# Binder design against a bacterial RNase H-like domain-containing protein

The target is a bacterial reverse transcriptase RNase H-like domain-containing protein: MKTSSTPGAVKKFRRTPWRFQQTFQTPVQDLPLFVETIVSTLEPVQQGVVTIDQVVFDAKSLVVLLTQHKETATLTRDLSITAESKQEVEQLLAVAFGSWIDFIFIPSPKPFVIYADHDEFTTFYANTKSNLNLVSATLLAKGFKQIQDYRRDP

The starting design is a 78-residue minibinder: ELERLLREFERADRRAARNPGWTRRRFRVVAGDGRVFYFTPRQLYRMLREAGEELRREDPVYYESMKAALREAIRAAQ

Co-folded model of the target and the binder:
């Protein structure tokens, strides 16, 4: 797990004209299952990048995770954290969703990207409808709540 | 008492949980350094319940603003 400063990454995400989006209520009481379900639609995930948009309050668990991987960084906008395996992606996402941060998640391979915010909403963006439908249907089958009549503008 | 406020919110949430005009409404909170954040009613509740003691110690202005926002959210649920 590695950190890097990526100036302009949040701005680039906000300017990208994503064709499709679906929003779910972030299930803060059930994050392990939520993360496992998301990652199951990404198999085989090779890596994933979390980029911080905003630190709303102290993210001590994320600092602890980074320290365990011998990384020290100031948690701020445009810090990117690269998870290099399925296990690291699951760890990173669980900690990021459980922290008081707004963030972008971009997996490789990239069937979709995620924006998660402190409003407890997780928005999936994709440029093909089939990729978005796969993750949405999988989450719905697990009982997660899709938010209707919501559109996040980048 | 924060615990009393949190219990009052729980009752308000049960009353208004199916109303998107309430559950999606954002309430303005100001941190001690002047930064402005917007929170939904449930996000206010979660942050105060899970991090309230730490928030009170580290940024009492933010803490008080967040409690005021939670009280406003409770009133809006009526």
């Amino acid at each position: 797990m590695k950190t890097s400063s990526t100036p302009g990454a949040v701005k680039k995400f906000r300017r990208t004209p994503w064709r499709f989006q679906q929003t779910f209520q972030t299930p803060v009481q059930d994050l392990p299952l939520f993360v496992e379900t998301i990652v199951s639609t990404l198999e085989p995930v090779q890596q994933g990048v979390v980029t911080i948009d905003q630190v709303v309050f102290d993210a001590k668990s994320l600092v602890v995770l980074l320290t365990q991987h011998k990384e020290t960084a100031t948690l701020t906008r445009d810090l990117s954290i690269t998870a290099e395996s399925k296990q690291e992606v699951e760890q990173l996402l669980a900690v990021a969703f459980g922290s008081w941060i707004d963030f972008i998640f971009i997996p490789s391979p990239k069937p979709f990207v995620i924006y998660a915010d402190h409003d407890e909403f997780t928005t999936f963006y994709a440029n093909t409808k089939s990729n978005l439908n796969l993750v949405s249907a999988t989450l719905l089958a697990k009982g997660f709540k899709q938010i209707q009549d919501y559109r996040r503008d980048p | 008492e924060l615990e009393r406020l949190l219990r009052e919110f729980e009752r308000a949430d049960r009353r208004a949980a199916r109303n998107p005009g309430w559950t999606r409404r954002r309430f303005r909170v100001v941190a001690g350094d002047g930064r402005v954040f917007y929170f939904t009613p449930r996000q206010l509740y979660r942050m105060l319940r899970e991090a309230g003691e730490e928030l009170r110690r580290e940024d009492p202005v933010y803490y008080e603003s967040m409690k005021a926002a939670l009280r406003e959210a409770i009133r809006a649920a009526q």

The target site combines nonpolar V28, V56, F57 and W100 with an acidic stretch, D117 to E120, which includes H118. Target D58 and K60 lie at one edge, and I147 to R152 at another. The binder meets this surface mainly with its second strand and third helix. All structures and outcomes here are computed, and none comes from an experiment.

Each round edits the baseline, the best design so far, and is compared with it.

## The strand and the helix beside target F57

Round 1 changes F to K at position 37, and the complex is predicted to form far less readily. Binder F37 rests against target Q54 and V56, whereas the lysine variant has no reliable pose. A charge probably suits this partly greasy spot poorly.

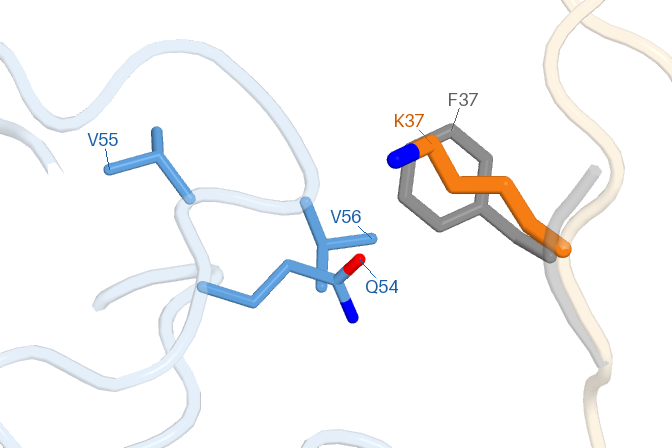
F to K at position 37, overlaid on the earlier pose near target Q54 and V56, with the old side chain gray, the new one orange and target residues blue. Dashes in these pictures mark polar contacts in a single prediction; only those that persist from model to model count as bonds in the text.

Round 2 combines A to E at position 51, E to R at position 58 and A to R at position 68. Think of the set as a predicted upgrade to binding. Binder E58 paired with target K60 but sat near the like charge of target D58; arginine forms a salt bridge with D58 instead. Binder E51 still touches target F57, and binder R68 has no steady contact. The charge reversal is a plausible cause, though it is not isolated. All three edits enter the baseline.

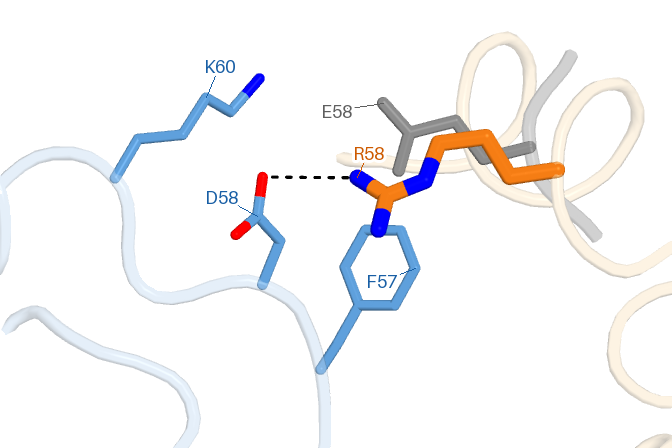
E to R at position 58, beside target F57, D58 and K60.

Round 3 changes L to Y at position 55, and the computed binding call is a large loss. Binder L55 lies against target F57, and with tyrosine no dependable pose emerges. The larger, more polar ring may not fit there.

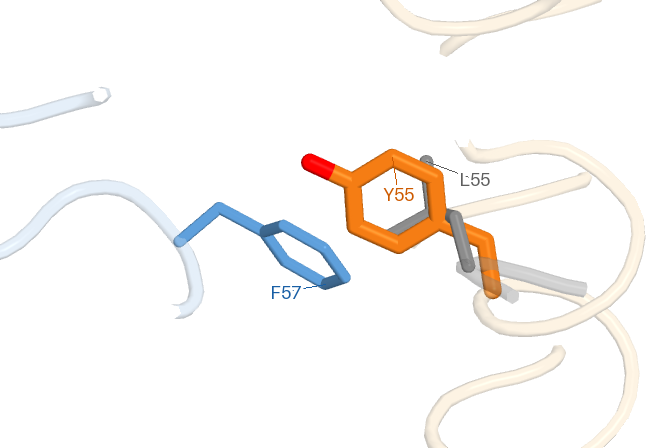
L to Y at position 55, beside target F57.

## Backbone bonds and the supporting framework

Round 4 changes R to Y at position 24, E to M at position 51 and Y to E at position 62. The modelled complex forms far less readily. In the baseline, binder R24 hydrogen-bonds to the backbone of target Q148 and D149, binder Y62 to that of target V56, and binder E51 touches target F57. The variant cannot be placed confidently, and no single edit can be blamed.

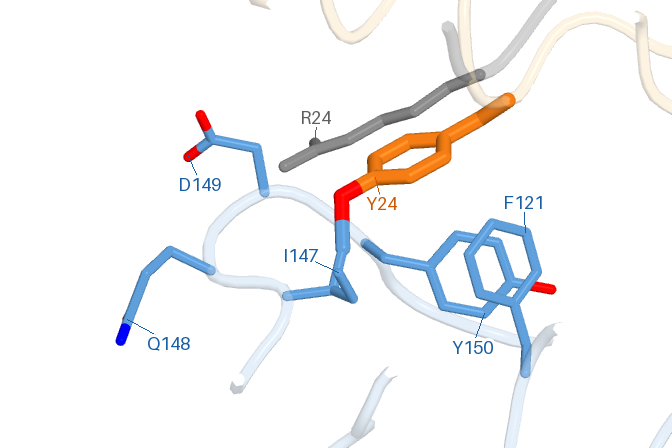
R to Y at position 24, near target Q148, D149 and Y150.

Round 5 changes R to S at position 24, E to N at position 51 and S to A at position 65. Think of these as neutral for predicted binding, so the baseline stays. Binder S24 gives up the arginine's backbone bonds, N51 keeps contact with target F57, and position 65 has no steady partner before or after. Those bonds appear dispensable, at least in this combination.

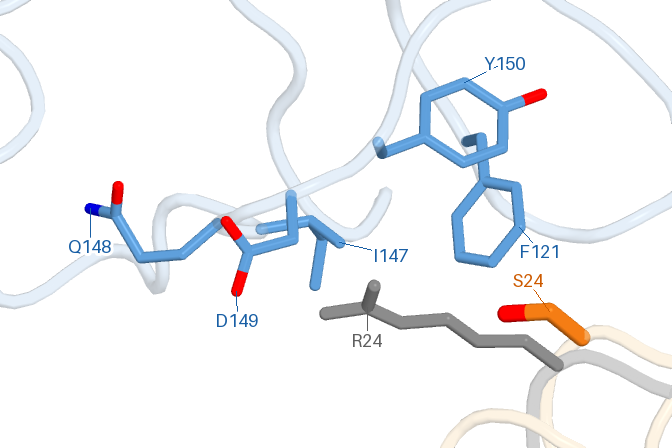
R to S at position 24, near target Q148, D149 and Y150.

Round 6 changes M to D at position 47, and the predicted binding call is a large loss. Binder M47 nestles against target F57 and W100; the aspartate variant has no trustworthy pose. Burying a short, charged group against two aromatic rings is likely costly.

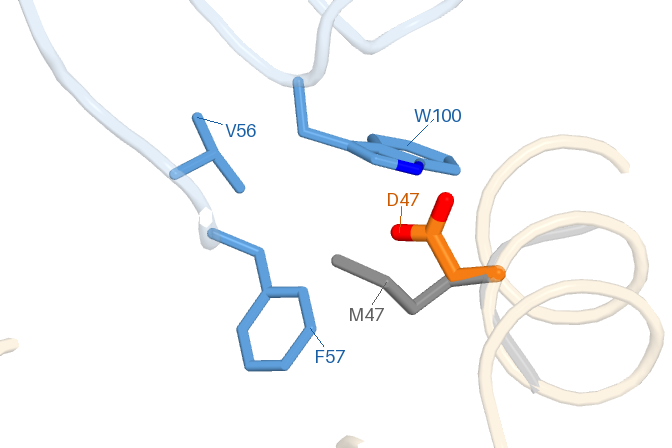
M to D at position 47, overlaid on the earlier pose near target F57 and W100.

Round 7 changes F to Y at position 27, and the complex is expected to form more readily. Neither residue, on the binder's first strand, touches the target steadily, so contacts do not explain the gain. Binder Y27 joins the baseline.

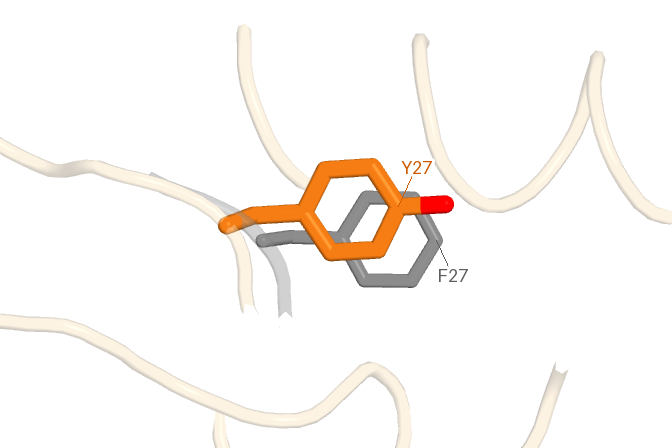
F to Y at position 27, with no target residue close enough to draw.

## Around target H118 and the acidic stretch

Round 8 changes R to G at position 26, F to Y at position 37 and Q to L at position 43. Think of this as a large predicted downgrade. Binder R26 forms salt bridges with target D117 and D119 in the baseline, and glycine loses both. Binder Y37 keeps the old partners, while L43 trades target E120 for W100. The lost charge pairing may matter, but the edits are not separated.

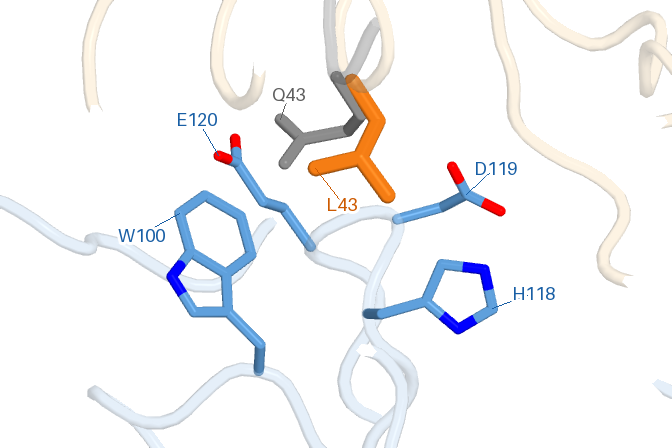
Q to L at position 43, among target W100, H118, D119 and E120.

Round 9 changes R to K at position 24, Y to F at position 38 and F to W at position 39. The computed binding call is a large loss. Binder K24 bonds to target Q148 but not D149, and F38 only grazes target H118, losing a backbone hydrogen bond. Binder W39 adds target W100 to its contacts with V56 and H118. Its bulk may displace the strand, though that is untested alone.

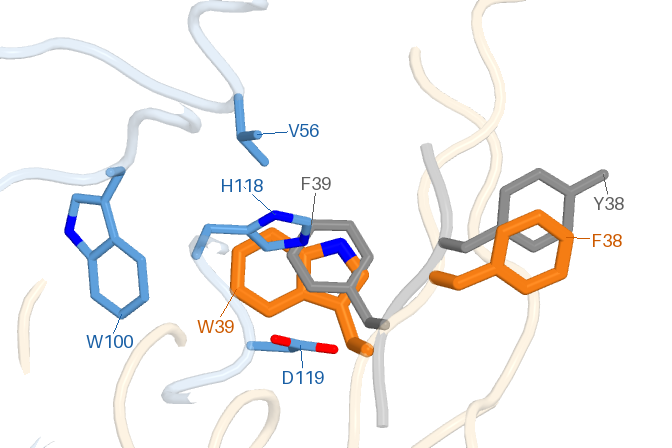
F to W at position 39 and Y to F at position 38, near target V56, W100 and H118.

Round 10 changes R to Y at position 26, F to H at position 39 and Q to F at position 43. The complex is predicted to form less readily. Binder Y26 exchanges the salt bridges for contact with target R152 and P154. Binder H39 hydrogen-bonds to target H118 but leaves V56, and F43 reaches target W100. Other contacts appear, but binder Y38 and Y62 lose their hydrogen bonds and binder E54 its bridge to target K60, suggesting a shifted interface.

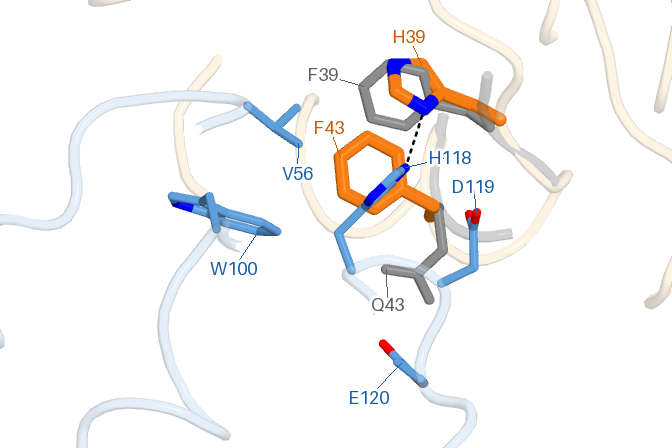
Q to F at position 43 and F to H at position 39, near target V56, W100 and H118.

## The strand and helix across target V56 and W100

Round 11 changes only F to Y at position 37. Think of it as a downgrade to modelled binding. The ring still meets target Q54 and V56, but binder R24 loses its bond to target D149. The added hydroxyl may be unwelcome here, and could explain part of round 8.

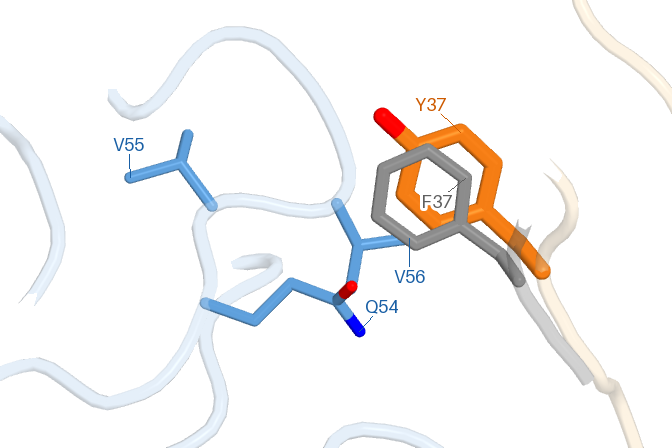
F to Y at position 37, beside target Q54, V55 and V56.

Round 12 changes R to E at position 46, M to Q at position 47 and Y to F at position 62. The predicted binding call is a large loss, with no credible pose. Binder R46 lies against target V28 and W100 and pairs with target E120, which glutamate would repel. Glutamine makes position 47 polar, and phenylalanine lacks the hydroxyl for bonding to target V56. Any of these could contribute.

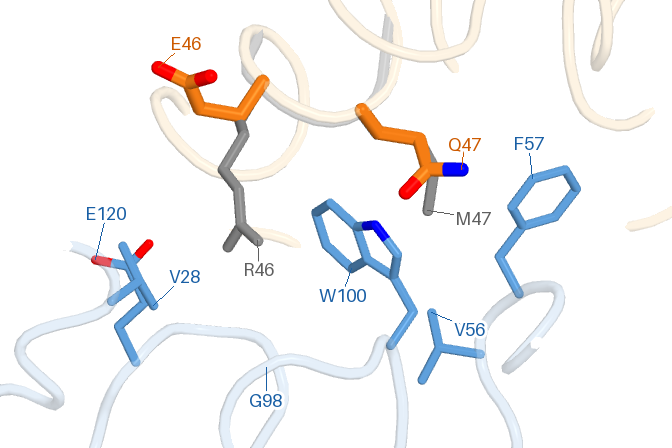
R to E at position 46 and M to Q at position 47, overlaid on the earlier pose near target F57, W100 and E120.

Round 13 changes R to N at position 26, F to W at position 37 and T to V at position 40. The modelled complex forms about as readily, and the baseline stands. Binder W37 adds contact with target V55, and V40 keeps threonine's backbone bond to target D119. Binder N26 loses the salt bridges, as does binder E54 with target K60. Either these bridges are expendable or the extra packing offsets them.

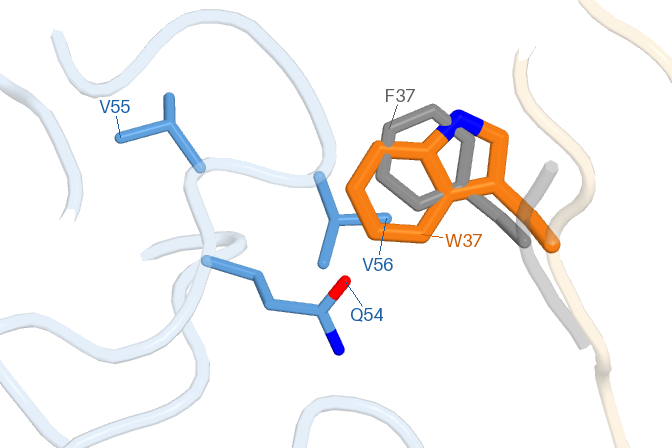
F to W at position 37, beside target Q54, V55 and V56.

Round 14 changes F to S at position 37. Think of it as a large downgrade to predicted binding. No reliable pose remains, probably because serine is too small and polar to cover target Q54 and V56.

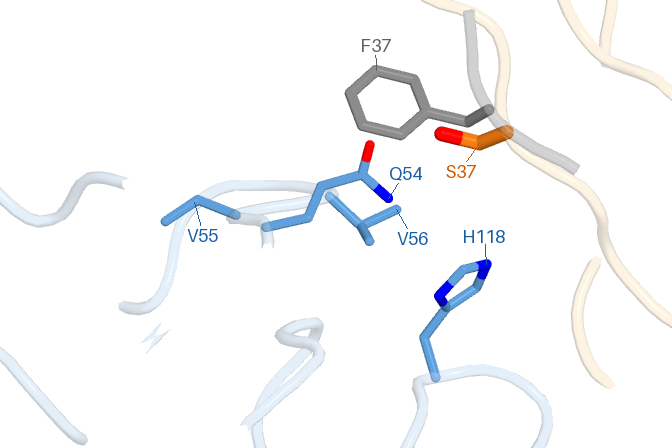
F to S at position 37, near target Q54, V56 and H118.

## The strand and helix facing target H118 and D119

Round 15 changes Y to P at position 38, and the computed binding call is a loss. The backbone hydrogen bond to target H118 survives, so contacts offer no explanation. Proline may strain the binder's strand.

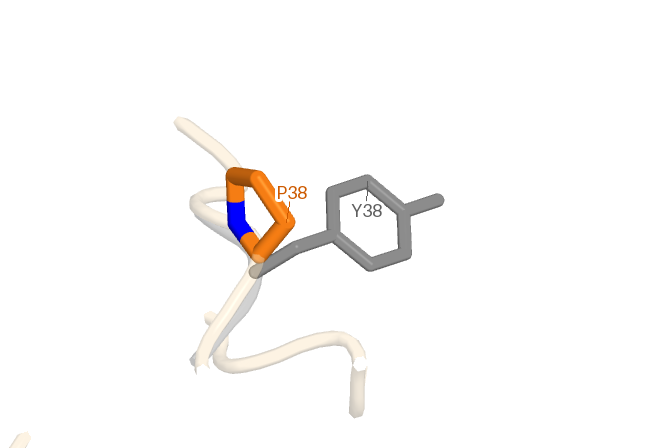
Y to P at position 38, with no target residue close enough to draw.

Round 16 changes Q to A at position 43, and the complex is predicted to form far more readily. Binder Q43 touched target H118, D119 and E120, while alanine touches only D119. Binder R46 now presses against target E120, and binder E51 against target W100. A small side chain may let the helix settle better, consistent with bulky leucine and phenylalanine appearing only in losing combinations. Binder A43 enters the baseline.

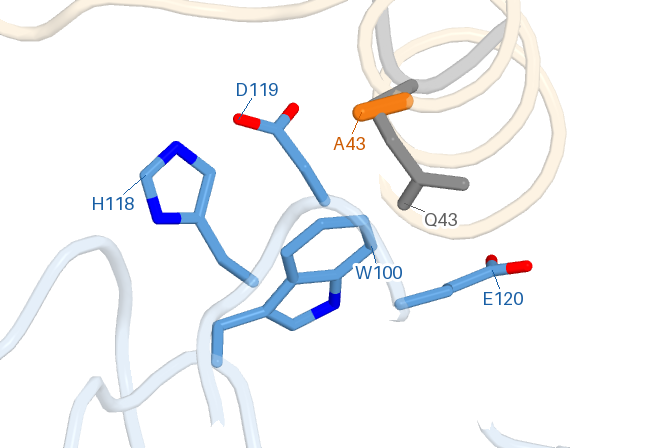
Q to A at position 43, among target W100, H118, D119 and E120.

Round 17 changes R to K at position 57. Think of it as neutral for expected binding. Both binder side chains are positive and neither has a steady target contact. The baseline keeps arginine.

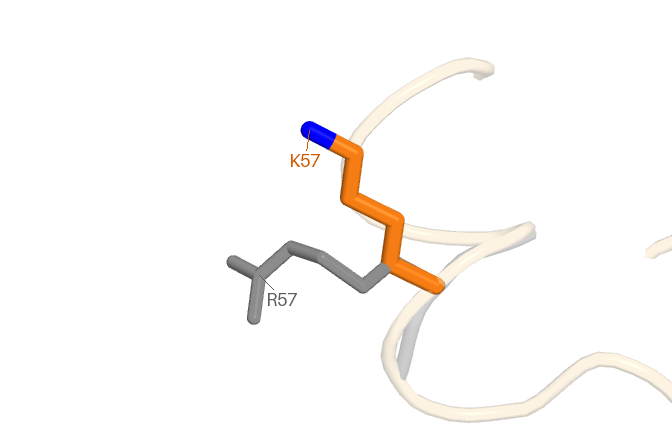
R to K at position 57, with no target residue close enough to draw.

Round 18 changes F to M at position 37, and the predicted binding call is essentially no change. Methionine covers target Q54 and V56 too, although binder R26 moves away from target D117 and R152. Nonpolar bulk seems sufficient without a ring. The baseline keeps phenylalanine.

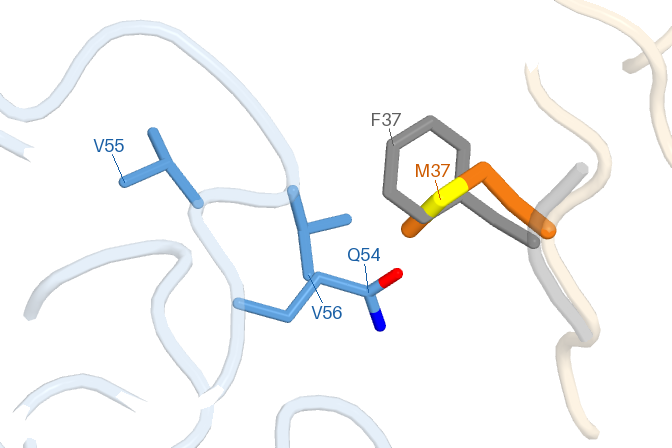
F to M at position 37, beside target Q54, V55 and V56.

Round 19 changes F to P at position 39, and the modelled complex forms far less readily. Binder F39 sits against target V56 and H118; proline only brushes target H118 and D119, and binder Y38 loses its backbone bond. Packing and strand geometry probably both suffer.

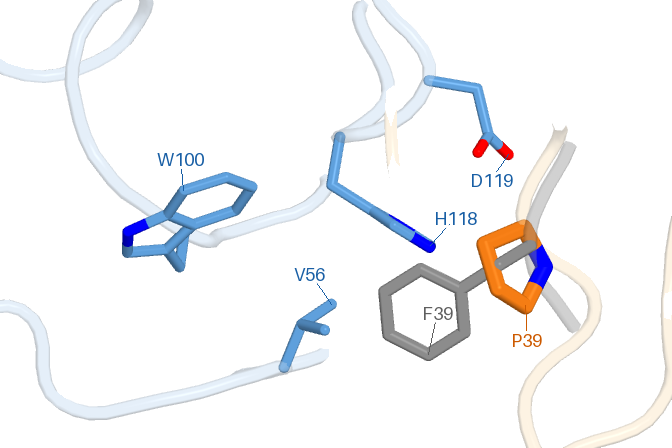
F to P at position 39, near target V56, H118 and D119.

## What the target wants

The best design comes from round 16, with Y27, A43, E51, R58 and R68 as its differences from the start. It has a confidently modelled interface and is predicted to bind far better than the starting design: ELERLLREFERADRRAARNPGWTRRRYRVVAGDGRVFYFTPRALYRMLREEGEELRRRDPVYYESMKRALREAIRAAQ

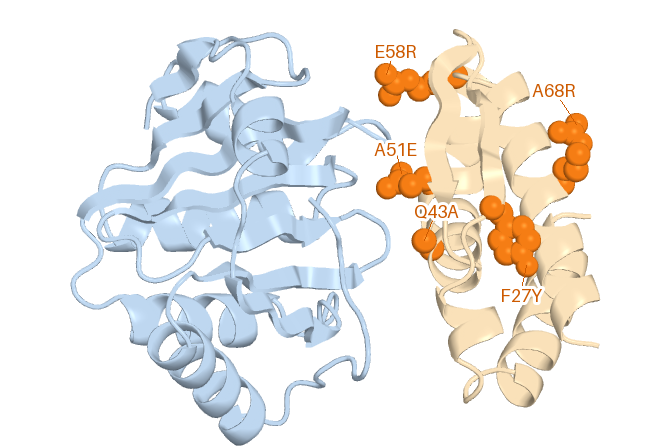
The final complex, with the target pale blue, the binder pale orange and side chains that differ from the start as orange spheres.

The predictions favor nonpolar cover for target V56, F57 and W100, supplied by binder F37, F39, M47 and L55. Position 37 accepts methionine, and tryptophan in combination. Binder position 43 does best small, beside a strand whose positions 38 and 40 make backbone bonds to target H118 and D119. Tyrosine is favored at binder position 27, for reasons the contacts do not reveal.

With less certainty, since none is tested alone, the predictions support binder R46 facing target E120, R58 facing target D58, and Y62 bonding to target V56. Binder R24 and R26 appear more replaceable. The edits to avoid are lysine, serine or tyrosine at binder position 37, proline at 38 or 39, aspartate at 47 and tyrosine at 55.